# Side-chain swaps in a minibinder against [Ribosomal protein bS18]-alanine N-acetyltransferase

The target is the bacterial [Ribosomal protein bS18]-alanine N-acetyltransferase.

Target sequence: MVKVEYEITEMREGDLDEIVEIECVSGLSHWGRETYKRELMSNPSSIMLVARNLNGFGDRKILAFLASWVVADEMHINNIATHPDFRRCGIAGELLSEGLAIGRMYGAQFCILEVRLSNLPAQRLYSKMGFTVVGRRNSYYANPIEDALVMRKTF

Starting binder sequence: SNEELAELYKSLRKQLAEFLELAEKLGYPAGISLEAIFDFFSSMAGGEYTTDELDEEVDAFYIENGIDPAEADYHKKEVEARLKQFLRKVAEIQ

Predicted structure:
């Protein structure tokens, strides 16, 4: 059995095609390539991370990504996703851990995110990392329509 | 102090102007003036709000300005984050 080896690095413009593919297959908000590019290249408050495949097996170079920013004293996780073939390898947890550390260095006092009400595994991960539920946004998600829980971590 | 509040409002106006300029450059326009956002923040000052109450007030603000909050999610998230910080700073002064 081949163990998945990866490293977490800053996102680069060359990563965007694979990131958009992951976004698409994950059913996330459709930021799309142009939005990711603008955040990456033009927003100095963004925290954009990827998990890069180190094994050389398969065609995929990017296994997961985190798109976030710090506004005022609050970090927001805008998108976090792992390619379906690499889920349950701990990658999302490591991405989130690295992103939170950077957000704290940028001066954030809080981190906030939304998660589907039905996504119990993600909610458990966020709770384990110190997030608690602080609100709920009706019909926030589409395809299917679903409420979001709003979760917050205080650093 | 009155001086601390005056500086906070002056800083807020500058930060909102910078946000609106950046949002336009990033392609996240909402068509809401700086003065409308500033007045909204001022009207909220001194209150205590849960997250859900803040979400409702921010949504109402966008609707009052003719904008569907669901179509302005990025712009709305920026406004909400800045509103929360502003409210905390007002509370710290008072």

All structures and changes in binding described here are computed predictions rather than measurements.

## Helices 3 and 4 against the target's strands and loops

Against the starting design, the first parent, p.Arg88Lys is predicted to make a far poorer binder. Arg88, in binder helix 4, forms a salt bridge with target Asp73 and rests against target Phe110. With lysine, the binder cannot be placed reliably on the target. The charge is conserved, so arginine's longer reach or flat guanidinium group probably matters here.

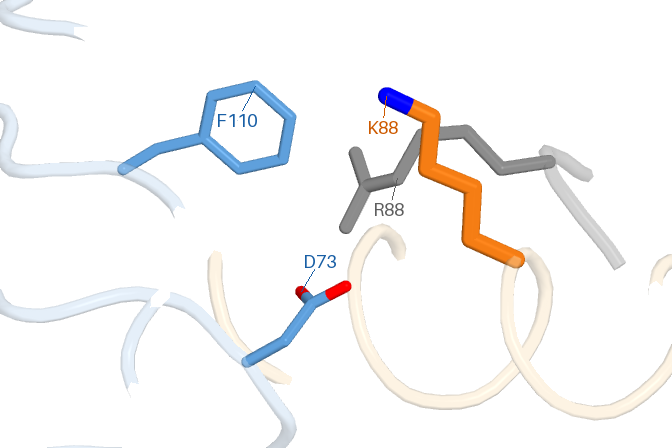
The p.Arg88Lys mutant is laid onto the parent's pose, with the old side chain in gray, the new one in orange, and target Asp73 and Phe110 in blue. Each close-up shows one of several predicted models, with close polar atoms joined by dashes; a bond that most other predictions lack is treated as absent in the text.

Together, p.Thr51Glu and p.Glu78Met greatly strengthen predicted binding. In helix 3, Glu51 keeps threonine's contact with target Val134 and adds salt bridges to target Arg137 and Arg152. In helix 4, Glu78 holds a carboxylate against the target's nonpolar Val71, whereas Met78 lies against both Val71 and Trp69. Other contacts also appear, including a salt bridge from binder Asp52 to target Arg137. Each swap suits its surroundings, but their contributions cannot be separated. This mutant becomes the parent.

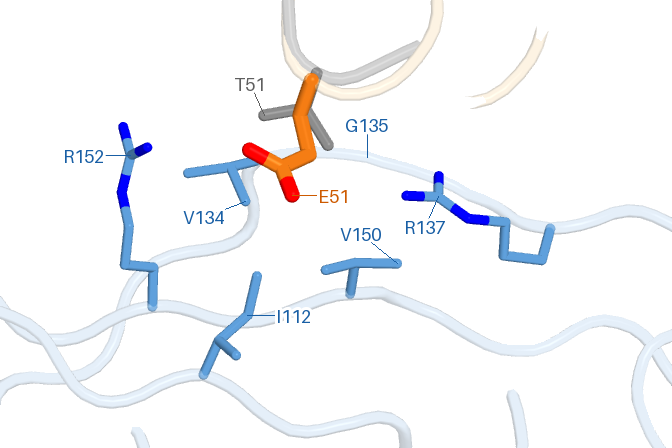
The p.Thr51Glu swap is shown among target residues including Val134, Arg137 and Arg152.

## Helix 1 and its adjoining loop, with sites in helices 3 and 4

In a word, the prediction for p.Tyr28Phe with p.Gln85Leu is worse. The binder's loop residue Tyr28 hydrogen-bonds to target Glu39; phenylalanine lacks the hydroxyl and meets target Thr35 instead. In helix 4, Gln85 touches target Ala72 and Asp73, while leucine retains only Ala72. Binder Glu51 also loses its bridge to target Arg152. Removing a polar group beside either acidic target residue could explain the decline, and neither swap is kept.

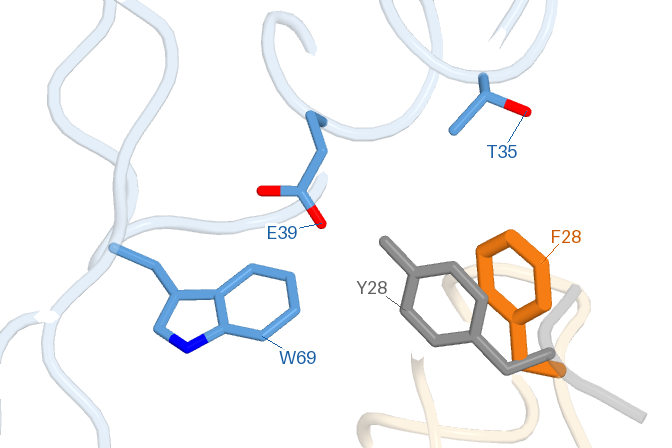
The p.Tyr28Phe swap is shown with target Thr35, Glu39 and Trp69.

Relative to the parent, p.Lys25Arg is predicted to leave binding about the same. Lys25, in helix 1, only grazes target Ser42, and arginine makes similarly slight contact with target Arg38. A conservative swap at the rim apparently has little to gain or lose. The parent keeps lysine.

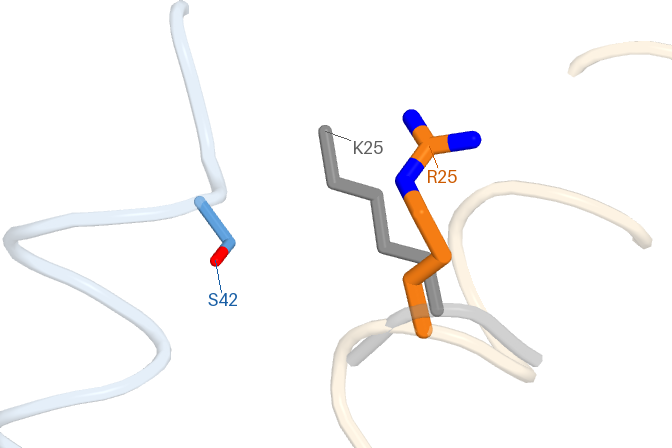
The p.Lys25Arg swap is shown with target Ser42.

Combining p.Leu26Met with p.Asp52Met weakens modelled binding. In helix 1, Met26 reproduces leucine's backbone hydrogen bond to target Arg38 and its packing against target Ser42 and Asn43. In helix 3, Met52 lies against target Gly135 and Arg136, but gives up aspartate's hydrogen bond to the Arg136 backbone and its salt bridge to Arg137. These polar losses are a plausible cause, although neither swap is tested alone. Both are dropped.

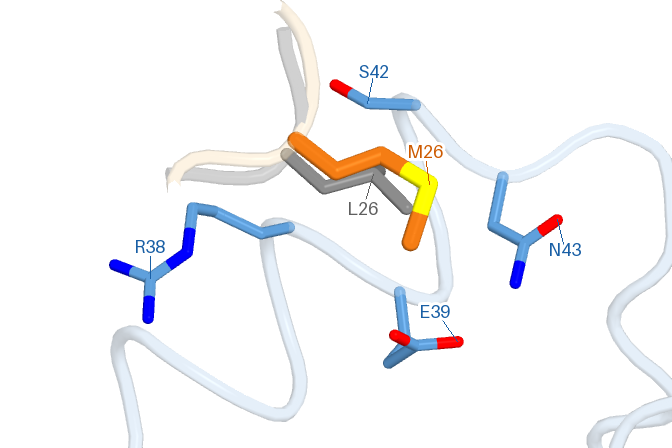
The p.Leu26Met swap is shown with target Arg38, Glu39, Ser42 and Asn43.

The computed verdict on p.Tyr28Arg with p.Gln85Ile is far worse. In the parent, Tyr28 hydrogen-bonds to target Glu39 and Gln85 lies along the target loop at Ala72 and Asp73. Arginine might seem a natural partner for the glutamate, yet this mutant has no dependable bound arrangement. There are thus no new contacts to show whether the lost ring, the added charge or the branched isoleucine is responsible. The parent stands.

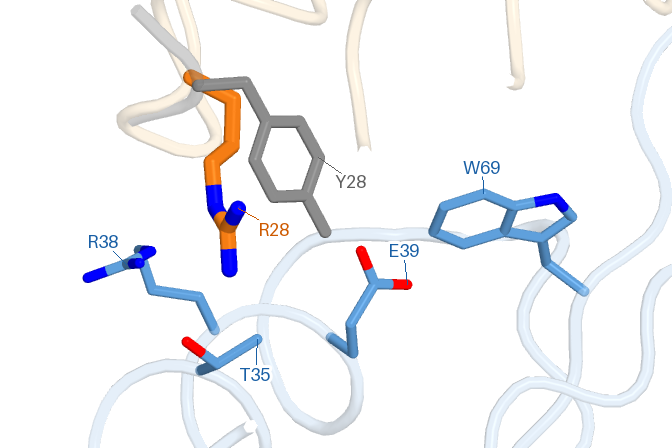
The p.Tyr28Arg swap is overlaid on the parent's pose beside target Thr35, Arg38, Glu39 and Trp69.

Compared with the parent, the mutant carrying p.Leu26Tyr and p.Glu80Arg is expected to be a poorer binder. Tyr26 keeps leucine's contacts, reaches target Pro44 and adds a hydrogen bond to the backbone of target Ser42. In helix 4, however, Glu80 only brushes target Arg137, and its replacement puts a positive charge close to that arginine. Salt bridges from binder Glu51 to target Arg152 and from binder Asp52 to target Arg137 disappear. Repulsion may outweigh whatever the tyrosine offers, and the pair is set aside.

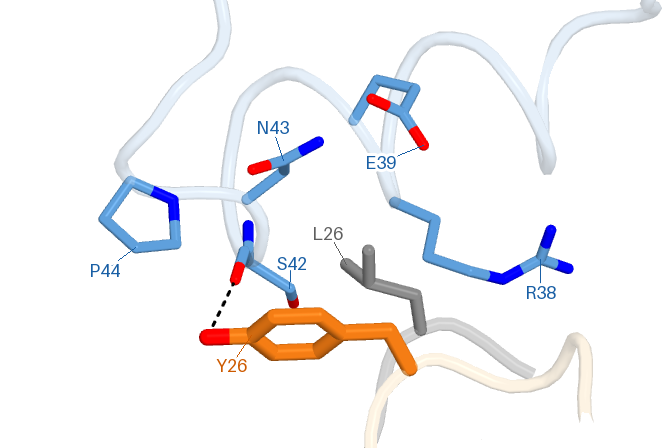
The p.Leu26Tyr swap is shown with target Arg38, Glu39, Ser42, Asn43 and Pro44.

## Helix 4 beside target Glu74

The swap p.Ala81His sharply weakens predicted binding. The methyl group of binder Ala81 sits against target Val71 and Glu74, and with histidine no trustworthy complex emerges. The helix probably approaches the target's strands too closely to admit a ring, so alanine stays.

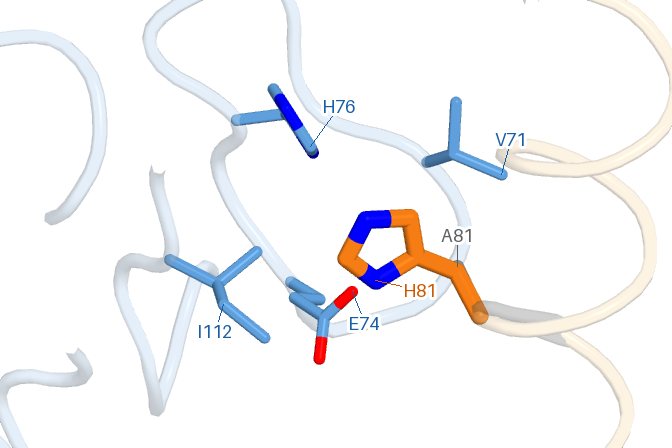
The p.Ala81His swap is overlaid on the parent's pose beside target Val71, Glu74, His76 and Ile112.

Put briefly, the prediction for p.Lys84Leu is much worse. Binder Lys84, a helical turn beyond Ala81, forms a salt bridge with target Glu74. Leucine is shorter and uncharged, and the mutant's position on the target becomes uncertain. This suggests that the ion pair helps to anchor helix 4. Lysine is retained.

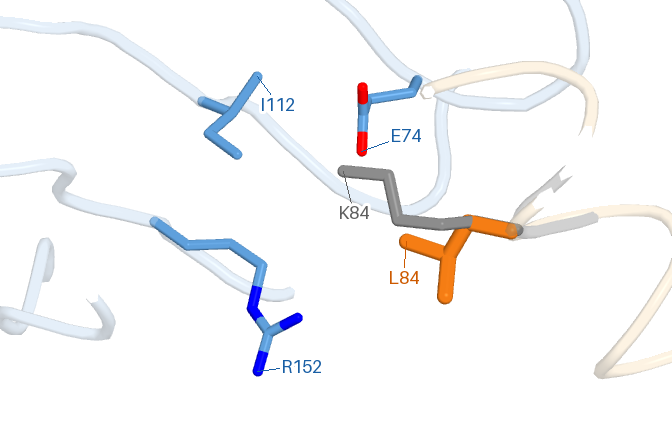
The p.Lys84Leu swap is overlaid on the parent's pose beside target Glu74, Ile112 and Arg152.

## The acidic face of helix 3, with a site in helix 1

Against the parent, p.Glu51Gly is predicted to give a poorer binder. Binder Glu51 touches target Val134 and pairs with target Arg137 and Arg152, whereas glycine makes no lasting contact. The neighbouring binder Asp52 loses its bridge to Arg137 too. This single swap supports a role for the glutamate side chain, although glycine may also loosen the helix. It is not carried forward.

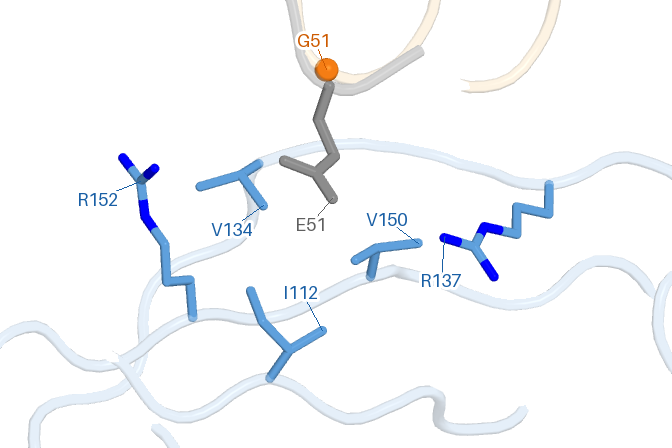
The p.Glu51Gly swap is shown among target residues including Val134, Arg137 and Arg152.

Pairing p.Leu26Ile with p.Asp52Glu weakens computed binding. Binder Ile26 preserves leucine's contacts with target Arg38, Ser42 and Asn43. Binder Glu52 merely skims target Val134 and Arg136, losing aspartate's packing with Gly135, its hydrogen bond to the Arg136 backbone and its bridge to Arg137. One extra methylene may misplace the carboxylate, though a cost from isoleucine cannot be excluded. Neither swap is kept.

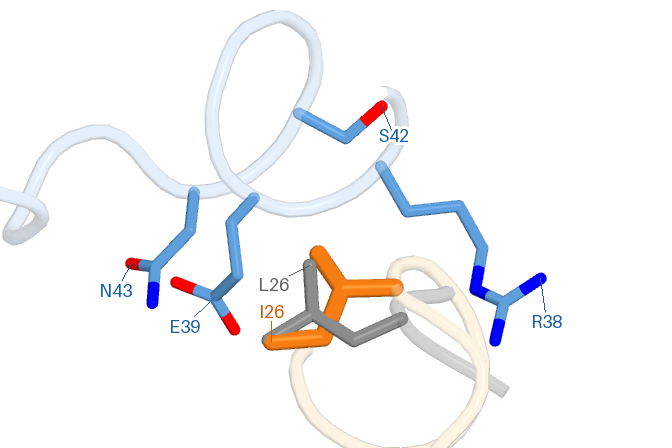
The p.Leu26Ile swap is shown with target Arg38, Glu39, Ser42 and Asn43.

In a word, the predicted effect of p.Asp55Gln is neutral. Binder Asp55 both touches target Arg137 and forms a salt bridge with it; glutamine keeps only the packing. Binder Glu51 loses its bridge to target Arg152, and binder Asp52 its bridge to Arg137, but binder Glu80 now pairs with Arg137. The acids around this arginine may partly stand in for one another. With no clear gain, Asp55 remains.

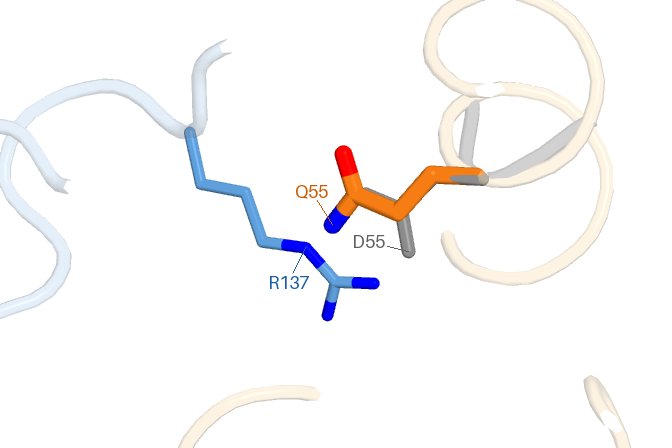
The p.Asp55Gln swap is shown with target Arg137.

## Around target Trp69 and across the strands

Relative to the parent, p.Lys77Arg is expected to make a poorer binder. Lys77, in helix 4, lies against target His76, pairs with target Glu114 and hydrogen-bonds to target Tyr140. Arginine keeps these interactions, adds a hydrogen bond to His76 and reaches target Trp69. Meanwhile, binder Asp73 loses both its hydrogen bond and its packing with Tyr140. The larger side chain may gain contacts at its neighbour's expense, and the parent keeps lysine.

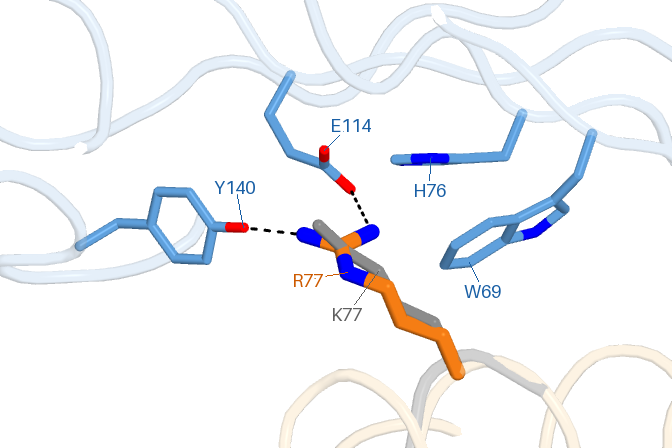
The p.Lys77Arg swap is shown with target Trp69, His76, Glu114 and Tyr140.

The swap p.Tyr74Gln strengthens predicted binding. Tyr74, in helix 4, hydrogen-bonds to target His30 and Trp31 and rests against target Trp31 and Trp69. Glutamine keeps only the Trp69 contact, so the local contacts do not explain the gain. Farther away, binder Leu26 gains packing against target Arg38 and Glu39, and binder Tyr28 against target Thr35. Removing the bulky ring may let that part of the binder settle onto the target helix. This mutant becomes the parent.

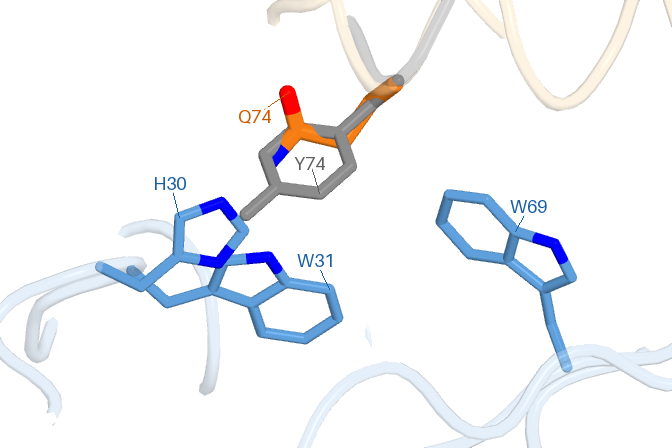
The p.Tyr74Gln swap is shown with target His30, Trp31 and Trp69.

Against this new parent, p.Glu51Ile with p.Met78Ile is predicted to give a far poorer binder. Binder Ile51 still touches target Val134 but cannot replace glutamate's salt bridge to target Arg137. Binder Ile78 meets target Trp69 and Val71, as methionine does. Binder Arg82 gains contact with target Ala72, while binder Leu26 and Tyr28 lose some packing against the target helix. The lost charge could contribute, as could placing β-branched side chains in helices. Both swaps are discarded.

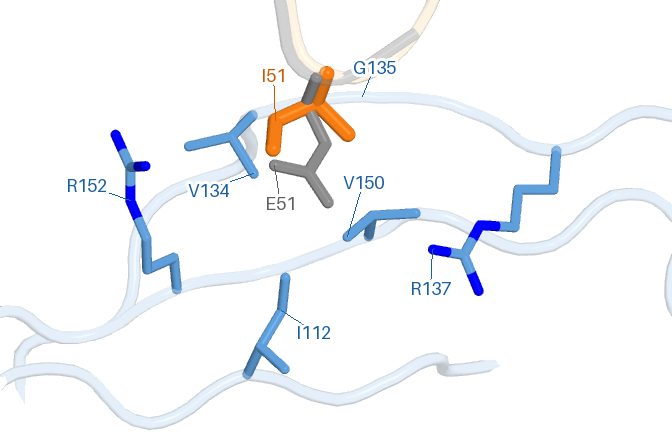
The p.Glu51Ile swap is shown among target residues including Val134, Arg137 and Arg152.

The modelled verdict on p.Gln74Ser with p.Arg88Gln is far worse. Binder Ser74 scarcely reaches target Glu39 and Trp69, whereas glutamine rests against the tryptophan. Binder Gln88 loses arginine's hold on target Asp73 and Phe110 and finds no stable partner. Helix 1 loses some packing as well. The result for p.Arg88Lys makes position 88 a likely contributor, but serine may share the cost. The parent is unchanged.

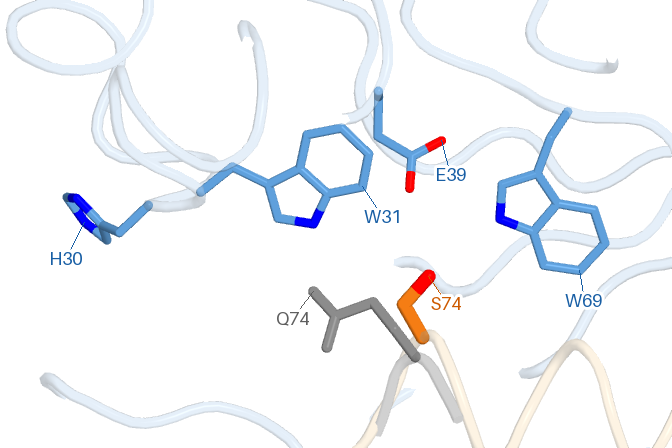
The p.Gln74Ser swap is shown with target His30, Trp31, Glu39 and Trp69.

## The whole interface

The best design in the series carries p.Thr51Glu, p.Tyr74Gln and p.Glu78Met. It is predicted to bind far better than the starting design, and its interface is modelled with confidence.

Final binder sequence: SNEELAELYKSLRKQLAEFLELAEKLGYPAGISLEAIFDFFSSMAGGEYTEDELDEEVDAFYIENGIDPAEADQHKKMVEARLKQFLRKVAEIQ

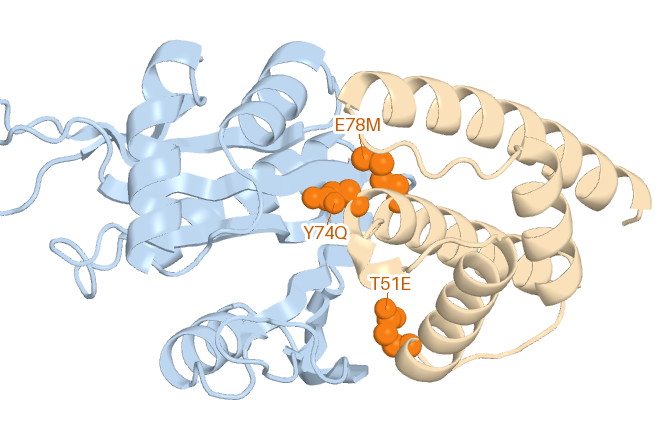
The whole final complex is shown with the target in pale blue, the binder in pale orange, and the side chains that differ from the start as orange spheres.

The predictions favor a helix 4 with nonpolar side chains over target Val71 and charged ones on either side. Small Ala81 suits the close approach, and flexible Met78 covers target Trp69 and Val71, although its benefit is never isolated. Binder Lys77, Lys84 and Arg88 pair with target Glu114, Glu74 and Asp73, respectively. Even exchanging lysine and arginine at binder position 77 or 88 lowers predicted binding. At binder position 74, glutamine is preferred to the bulkier tyrosine.

On helix 3, the predictions favor acids facing target Arg137: glutamate at position 51 and, on the evidence of paired swaps, the shorter aspartate at 52. Position 55 tolerates glutamine. Against the target helix, binder position 25 accepts lysine or arginine, while no mutant replacing Leu26 or the hydrogen-bonding Tyr28 improves on its parent, though each carries a second swap.

The changes to avoid, by these predictions, are bulk at binder position 81, loss of charge at 51, 84 or 88, and probably added positive charge beside target Arg137. The favored side chain is the one that fits its own site while letting the rest of the interface stay seated, even when another would touch more of the target.